Side-chain requirements of a minibinder against ClpA

The target is ClpA from Actinoplanes, the ATP-binding subunit of the ATP-dependent Clp protease, and the sequence used may represent a single domain.

Target sequence: MINDQSPLAHLDDRAKRTVELARRRAGGLHSRVIGPEHVLLALFAVRKGMAARAVASLSGSCAPAENAIAGALVPGPHPSPTHIPFTEACEQAMVRAARQARRLGDDRIGTEHLLLGLLQATGDPTVGRLSDLGVTYDAVHAEIERLRAEG

Starting minibinder, 75 residues: MTAEEFIEEIKKELKELKEKLKDYPYAEVFLFFLFLEFVIAADDDELVEIATKEYREIKKELRKEIEERERERER

The two are predicted to dock like this:
């Protein structure tokens, strides 16, 4: 059951770009880990992705969400390791994203599934800050369904 | 495939990959994404919980082996 040597085979192109951008942002901040905040900022930077479109639709733009998240990130004092691991929180969010893709009947994990998986982290302060902006699991889920129906 | 067969395949596949990749610098990323394949394939959330437990056990073993090798190289 080992896949074809591509560890990202189950992500669509925009989700792959999101993961790579999250890694680069973590590295640029000298982080030793890729956390949910890095992935969230990357999701909003992939402007044509369904996640960024949904957030922009709910909030007028991704800027308020980006500002709420970026303000909490502090550069580390030392260069990142060559391989920057995901936090357990990020892994759990990706597991939830995979289940969201399956529930929706999708072949691959997209940016919309990553965002929904991240927003399911109960008690996460970053999720709370997004909720204060109206970017909640339920609002995003409904907006994704609306955007899919428009084609 | 029965739930029992699914669980045994998870254990087998993750363990085999861990042994193949324990010296490879990106082994943890490969292990995670193989585990994610099982999450995608799982018929229900109970199977996902079981797969997650198996993944965590094997990841702990891999991390210990990496840390031991890194300590030996620091000399």

The site combines a target helix running through Glu91, Met94, Val95, Ala98, Arg99 and Arg102 with an N-terminal stretch around Pro7 and His10 and a loop bearing His83 and Phe86. All structures and binding effects described here are predicted by computation, and none is an experimental measurement. Each design introduces swaps into the best binder so far, called the parent sequence, and is compared with it.

(1) The first design, p.Phe35Leu/p.Lys59Ala, alters a ring resting on target Val95 and a lysine paired with target Glu91. The modelled interaction gets much weaker. No reliable bound arrangement emerges, and either the reduced hydrophobic bulk or the missing charge could be responsible.

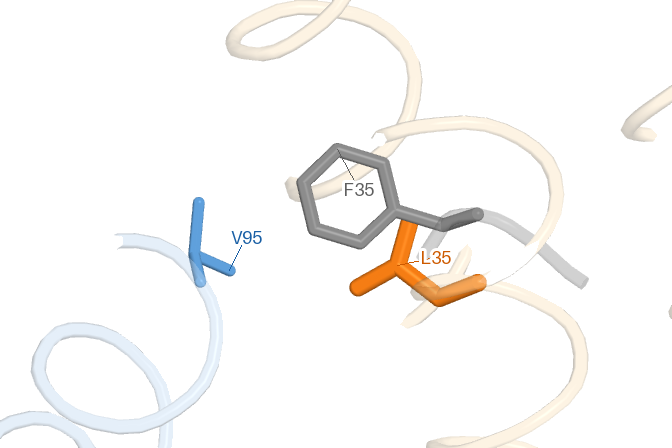
The p.Phe35Leu swap beside target Val95, with the old side chain gray, the new one orange and target residues blue. Here and below, any dashes link polar atoms that lie close in one sampled model; some don't hold up in repeat predictions, and the text doesn't count them.

(2) In p.Phe32Lys/p.Glu37Ser, the outgoing phenylalanine lies against target Glu91 and Met94, and the glutamate against target His10. The calculation strongly disfavors the pair. The binder cannot be placed with confidence, perhaps because lysine brings a charge to a partly greasy patch, although the serine may contribute.

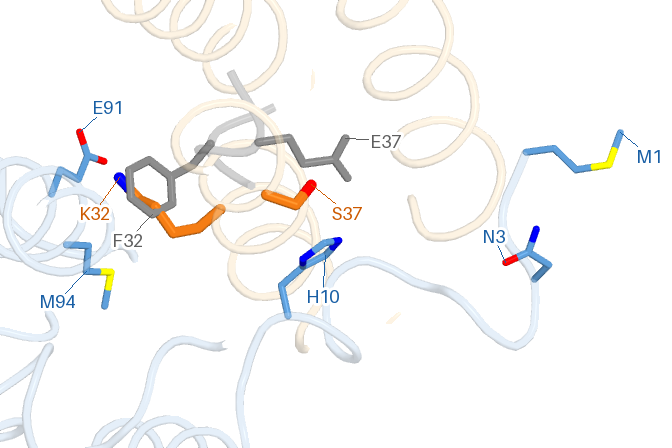
The p.Phe32Lys/p.Glu37Ser swaps with target His10, Glu91 and Met94.

(3) The design p.Tyr26Asn/p.Phe32Lys combines the same lysine with replacement of a loop tyrosine that leans on target His83. It is far inferior by the score. Again no dependable complex forms, and suspicion falls on the shared swap, Lys32. The starting binder remains the parent sequence.

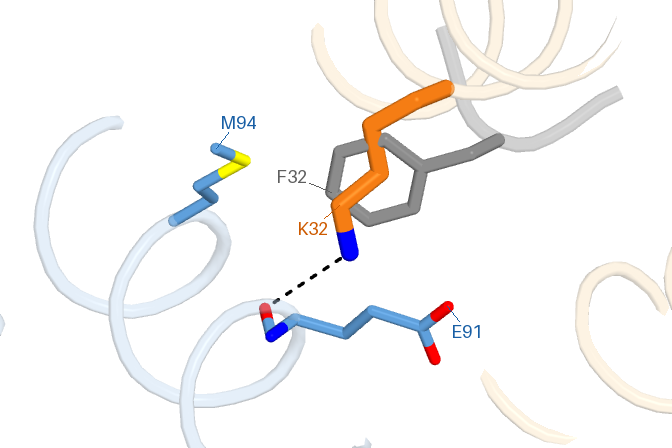
The p.Phe32Lys swap near target Glu91 and Met94.

(4) With p.Glu37Lys/p.Phe38Tyr, the charge beside target His10 is reversed, and a ring with no consistent target contact gains a hydroxyl. The score is essentially unchanged, and the parent sequence stays. Lys37 still touches His10, Tyr38 remains unengaged, and binder Tyr26 loses its contact with target His83. A negative charge at position 37 appears dispensable.

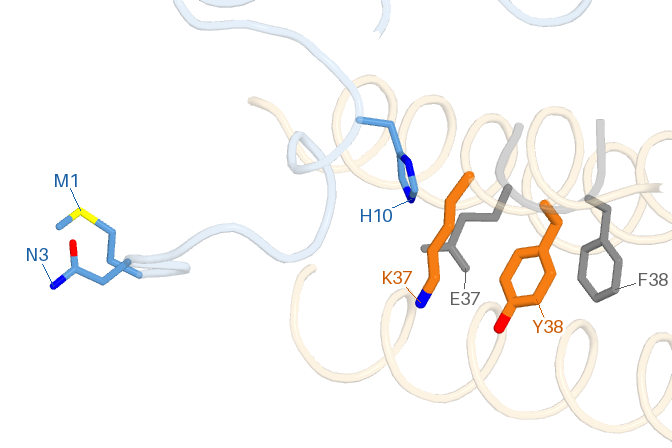
The p.Glu37Lys/p.Phe38Tyr swaps with target Met1, Asn3 and His10.

(5) On its own, p.Tyr26Asn exchanges the ring lying on target His83 for a small amide. The modelled interaction gets stronger, and this design becomes the parent sequence. Asn26 keeps the contact and adds a hydrogen bond to His83, while binder Ile40 reaches target Ile109. A compact polar partner plausibly suits the histidine, and the result further implicates Lys32 in design 3.

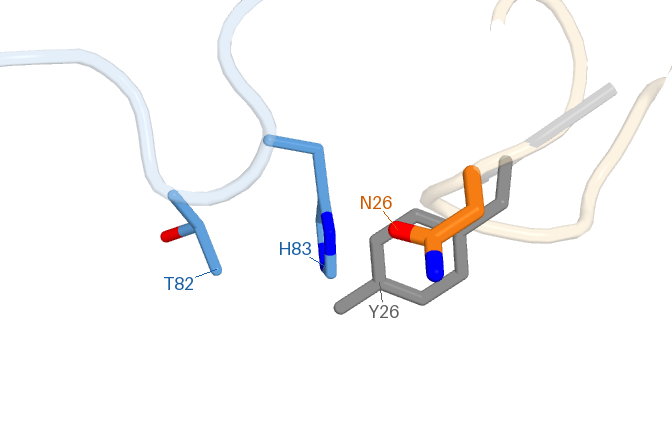
The p.Tyr26Asn swap beside target Thr82 and His83.

(6) Next, p.Pro25Ser/p.Asn26His changes neighboring loop residues that both touch target His83, the asparagine also by a hydrogen bond. This combination is heavily disfavored by the calculation. Ser25 makes a backbone hydrogen bond to His83, but His26 only grazes it, and binder Val39 and Ala42 lose their hold on target Arg99. Removing proline's rigidity or enlarging residue 26 may shift the whole binder.

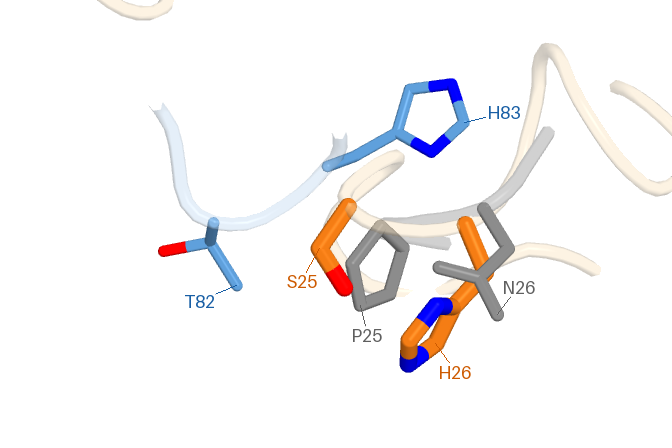
The p.Pro25Ser/p.Asn26His swaps with target Thr82 and His83.

(7) The swap p.Asp45Tyr removes a carboxylate on the binder's third helix that forms salt bridges with target Arg99 and Arg103. The design is inferior by the score. Tyr45 lies against Arg99, but binder Val39 detaches from that arginine and binder Ile40 from target Ile109. A neutral ring seems a poor substitute for charge pairing at this basic end of the site.

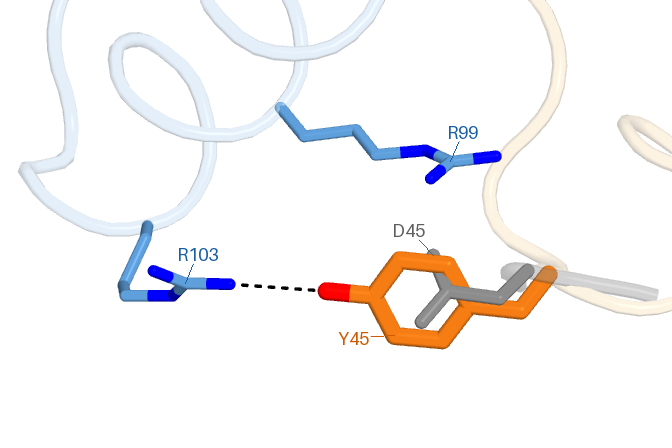
The p.Asp45Tyr swap with target Arg99 and Arg103.

(8) In p.Ala42Gln/p.Val48Trp, both residues grow: the alanine makes backbone hydrogen bonds to target Arg99 and Arg102, and the valine touches Arg99. The modelled interaction weakens sharply. Trp48 spreads over target Val95, Ala98 and Arg99, yet Gln42 hardly reaches Arg102, and binder Val39 and Ile40 lose contacts. The added bulk probably prevents the close approach that backbone bonding needs.

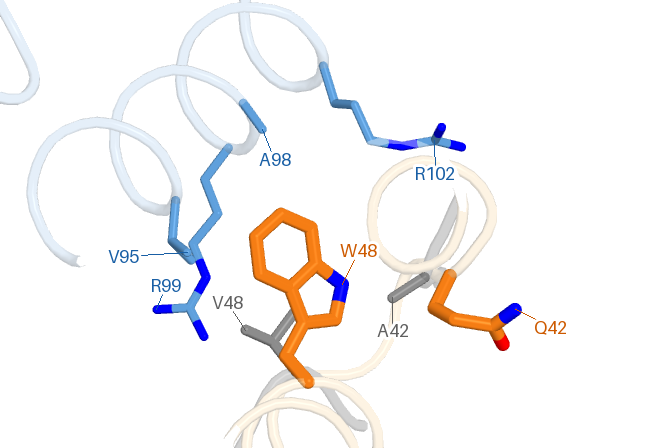
The p.Ala42Gln/p.Val48Trp swaps with target Val95, Ala98, Arg99 and Arg102.

(9) The design p.Asp43Glu/p.Tyr55Lys lengthens an acid paired with target Arg102 and replaces a tyrosine that rests on and hydrogen-bonds to target Glu91. By the score it is greatly inferior. No trustworthy binding mode is found, so charges that look complementary are apparently insufficient, though the responsible swap cannot be identified.

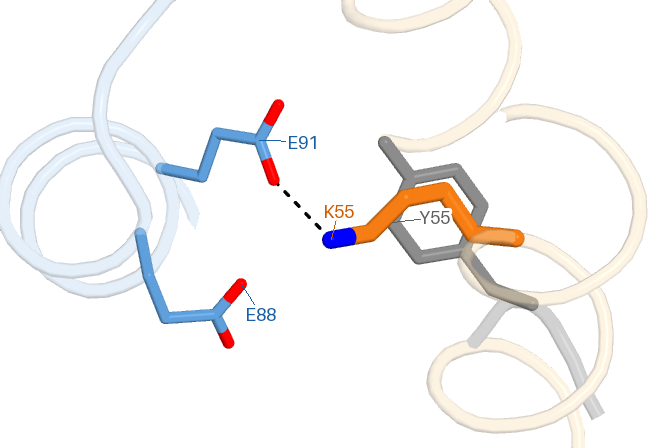
The p.Tyr55Lys swap near target Glu88 and Glu91.

(10) With p.Phe32His/p.Ala42Tyr, the ring on target Glu91 and Met94 becomes more polar, and the alanine bonded through its backbone to target Arg99 and Arg102 becomes aromatic. The calculation disfavors this by a wide margin. The binder's placement is uncertain, which could reflect lost hydrophobicity at position 32, crowding at position 42, or both.

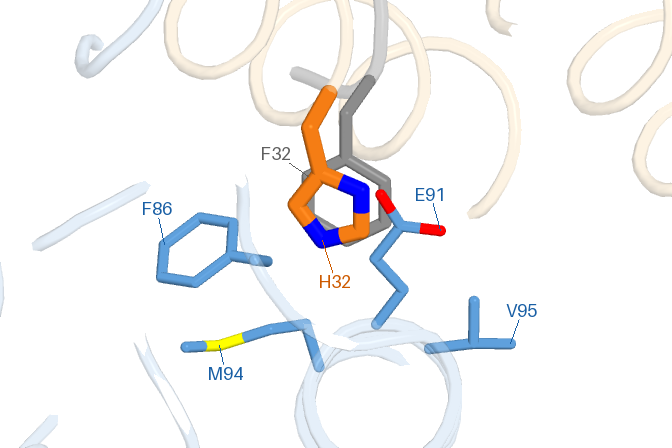
The p.Phe32His swap with target Phe86, Glu91, Met94 and Val95.

(11) The pair p.Pro25His/p.Glu37Tyr puts rings in place of the proline touching target His83 and the glutamate touching target His10. The modelled interaction gets far weaker. Without a credible complex, contacts offer no explanation, although this design shares the loss of Pro25 with design 6. The parent sequence still differs from the start only by Asn26.

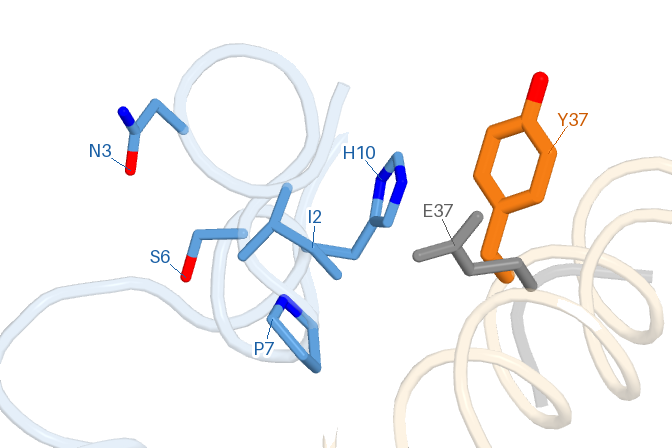
The p.Glu37Tyr swap near target Ser6, Pro7 and His10.

(12) In p.Glu37Asn/p.Ile40Tyr, both outgoing residues touch target His10, and the isoleucine also meets target Ile109 and makes a backbone hydrogen bond to Arg102. The design is superior by the score and becomes the parent sequence. Asn37 hydrogen-bonds to the backbone of target Pro7. Tyr40 keeps the Arg102 bond, lies among target His10, Ala98, Ala101 and Arg102, and hydrogen-bonds to the backbone of target Asp106. Elsewhere, binder Val29 gains target Phe86, and binder Ile66 meets target His83 as Pro25 and Asn26 stop resting on it. The tyrosine seems to fill a recess with a polar rim, but this design cannot divide the credit.

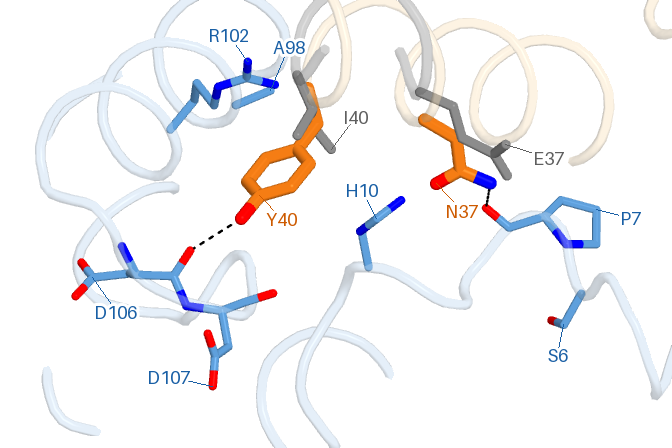
The p.Glu37Asn/p.Ile40Tyr swaps with target Pro7, His10, Ala98, Arg102 and Asp106.

(13) The design p.Asn26Thr/p.Val29Ala alters the asparagine, now against target Arg23, and trims the valine on target Phe86. It is disfavored by the calculation. Both new residues merely brush target His83, and binder Ile66 loses that histidine. Alanine may be too short to cover Phe86, or the branched threonine may fit the loop less well.

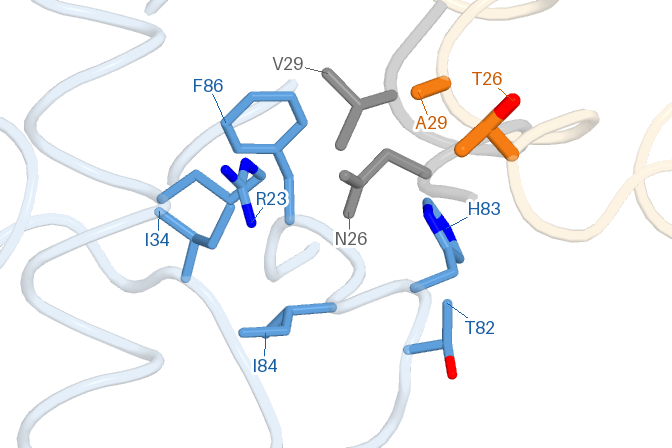
The p.Asn26Thr/p.Val29Ala swaps with target Arg23, His83 and Phe86.

(14) The single swap p.Phe32Trp enlarges the ring now seated on target Phe86, Glu91 and Met94. The modelled interaction gets markedly weaker. Trp32 keeps Phe86 and Met94 but trades Glu91 for target Val19, while binder Phe33 loses target Pro7, Phe86 and Met94. Despite new contacts nearby, the indole apparently displaces its neighbor, suggesting that size matters here as well as hydrophobicity.

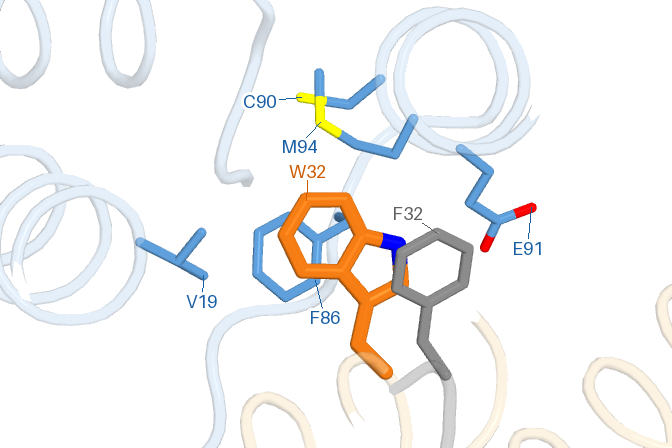
The p.Phe32Trp swap with target Val19, Phe86, Glu91 and Met94.

(15) The reversion p.Tyr40Ile removes the ring held among target His10, Ala98, Ala101 and Arg102, while keeping binder Asn37. The score marks it as inferior. Ile40 touches only target His10 and Ile109, with no hydrogen bond to Arg102 or Asp106. This isolates a contribution from Tyr40, probably through its reach and its hydroxyl.

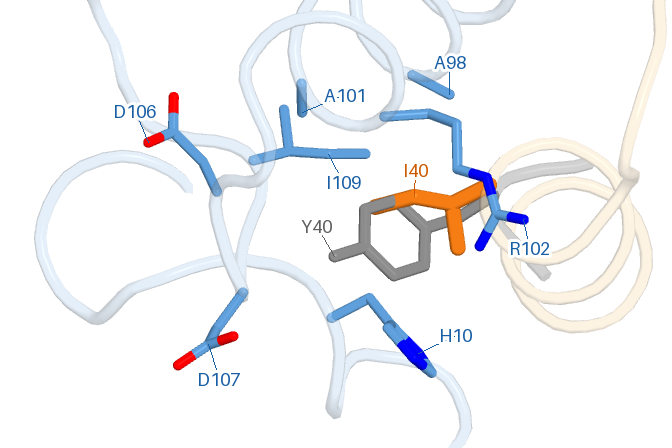
The p.Tyr40Ile swap with target His10, Ala98, Arg102, Asp106 and Ile109.

(16) In p.Phe33Leu/p.Asn37Gly, the phenylalanine spans target Pro7, Leu8, Leu11, Val19, Phe86 and Met94, while the asparagine touches target His10 and bonds to the Pro7 backbone. The calculation favors this design, and both swaps enter the parent sequence. Leu33 retains only Leu8, and Gly37 scarcely meets His10. Binder Glu28 gains target Pro85, and Phe32 takes over target Val95 from Phe35. The sparser local contacts do not explain the gain, although smaller side chains might let the helix settle more comfortably.

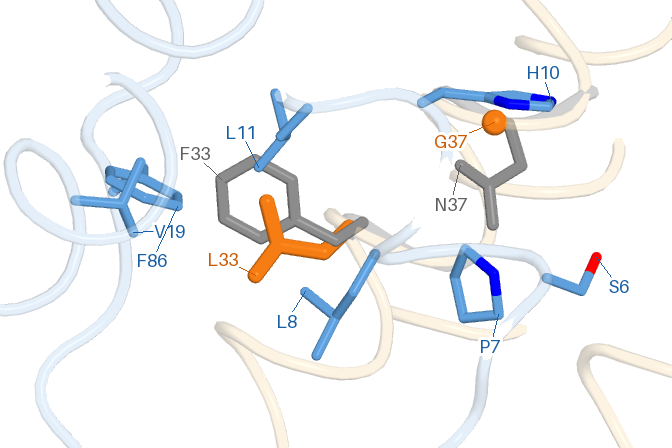
The p.Phe33Leu/p.Asn37Gly swaps with target Pro7, Leu8, His10 and Phe86.

(17) The design p.Phe32Tyr/p.Tyr40Leu adds a hydroxyl to the ring on target Phe86, Glu91, Met94 and Val95, and replaces the tyrosine reaching from target His10 to Asp106. It proves far inferior by the score. Tyr32 hydrogen-bonds to the Glu91 backbone but loses Val95, as does binder Val39. Leu40 keeps target Ala98, Ala101, Arg102 and Ile109 but gives up His10 and the hydrogen bonds. Design 15 suggests that losing Tyr40 explains part of the decline, leaving the effect of Tyr32 unresolved.

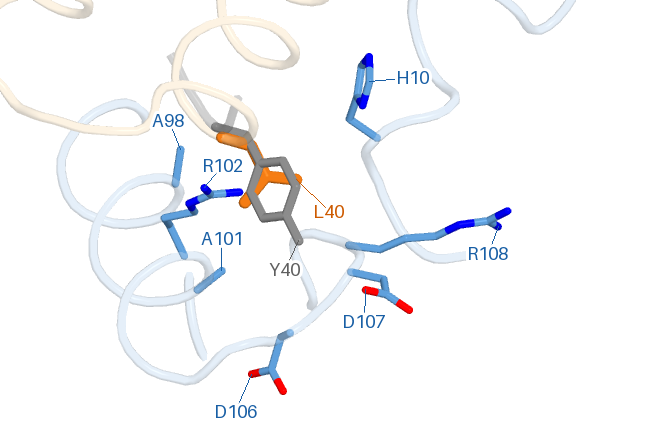
The p.Tyr40Leu swap with target His10, Ala98, Ala101, Arg102 and Asp106.

(18) With p.Tyr24His/p.Ala41Gly, the swaps fall on a tyrosine that skims target Met1, Ile2 and His83 and an alanine whose backbone bonds to target Arg102. The modelled interaction is about as strong as before, and the parent sequence is retained. His24 makes a backbone hydrogen bond to His83, and Gly41 preserves the Arg102 bond, as expected for a contact that needs no side chain.

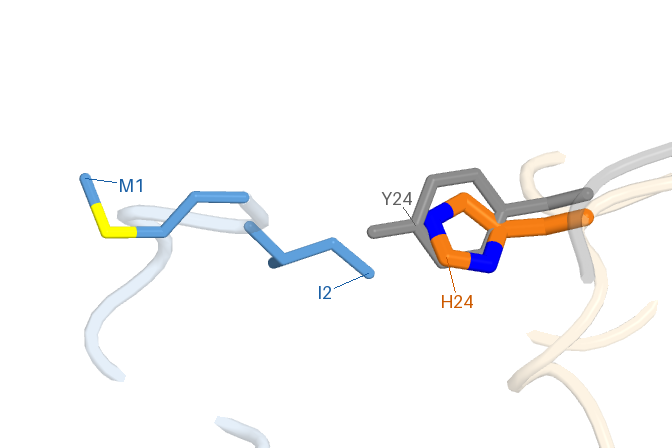
The p.Tyr24His swap near target Met1 and Ile2.

(19) The swap p.Leu36Lys places a charge where leucine nestles among target Met94, Val95, Ala98 and Ile109. The calculation strongly disfavors it. No convincing complex remains, most likely because an ammonium group would have to shed water in a nonpolar pocket without a compensating partner.

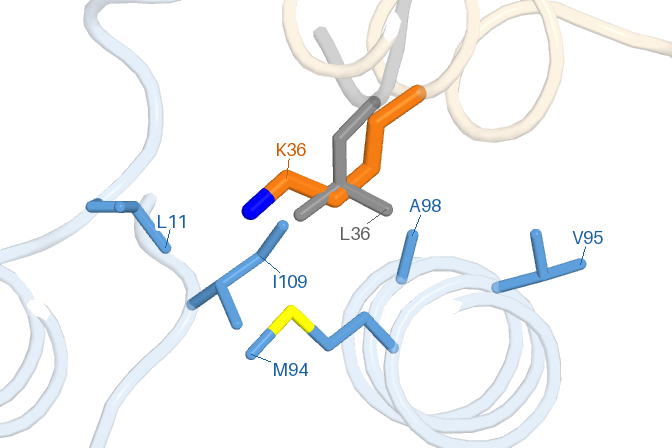
The p.Leu36Lys swap with target Leu11, Met94, Val95, Ala98 and Ile109.

The best binder overall is design 16, which carries p.Tyr26Asn/p.Phe33Leu/p.Glu37Gly/p.Ile40Tyr relative to the start. It is far superior to the starting binder by the score, and its interface is predicted with confidence.

Final sequence: MTAEEFIEEIKKELKELKEKLKDYPNAEVFLFLLFLGFVYAADDDELVEIATKEYREIKKELRKEIEERERERER

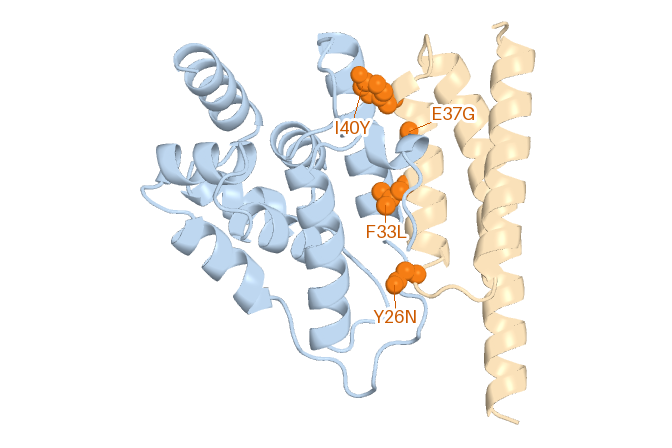
The whole final complex, with the target pale blue, the binder pale orange and side chains that differ from the start shown as orange spheres.

The predictions favor a hydrophobic center of well-matched size on the binder's second helix. Leu36 covers the nonpolar patch around target Met94, Val95 and Ile109, where lysine is poorly tolerated. Position 32 does best as phenylalanine: tryptophan is disfavored on its own, and lysine, histidine and tyrosine appear only in disfavored combinations. Position 40 prefers tyrosine, which both fills the space beside target His10 and Ala98 and bonds to the Asp106 backbone. Leu33 and Gly37 are favored as a pair, so extensive contact with the target's N-terminal stretch seems unnecessary there.

Around this center, the predictions favor an acid at binder position 45 facing target Arg99, and asparagine at position 26, which finally bonds to target Arg23. With less certainty, since the evidence comes from paired swaps, they support keeping binder Pro25 and Val29 near the target's His83 loop, Asp43 against target Arg102, and Tyr55 and Lys59 against target Glu91. They also suggest keeping binder Ala42 and Val48 small so that the backbone can approach the target's arginines. The changes to avoid are charge in the hydrophobic center, loss of the acid at position 45, and bulk that gains local contacts at its neighbors' expense.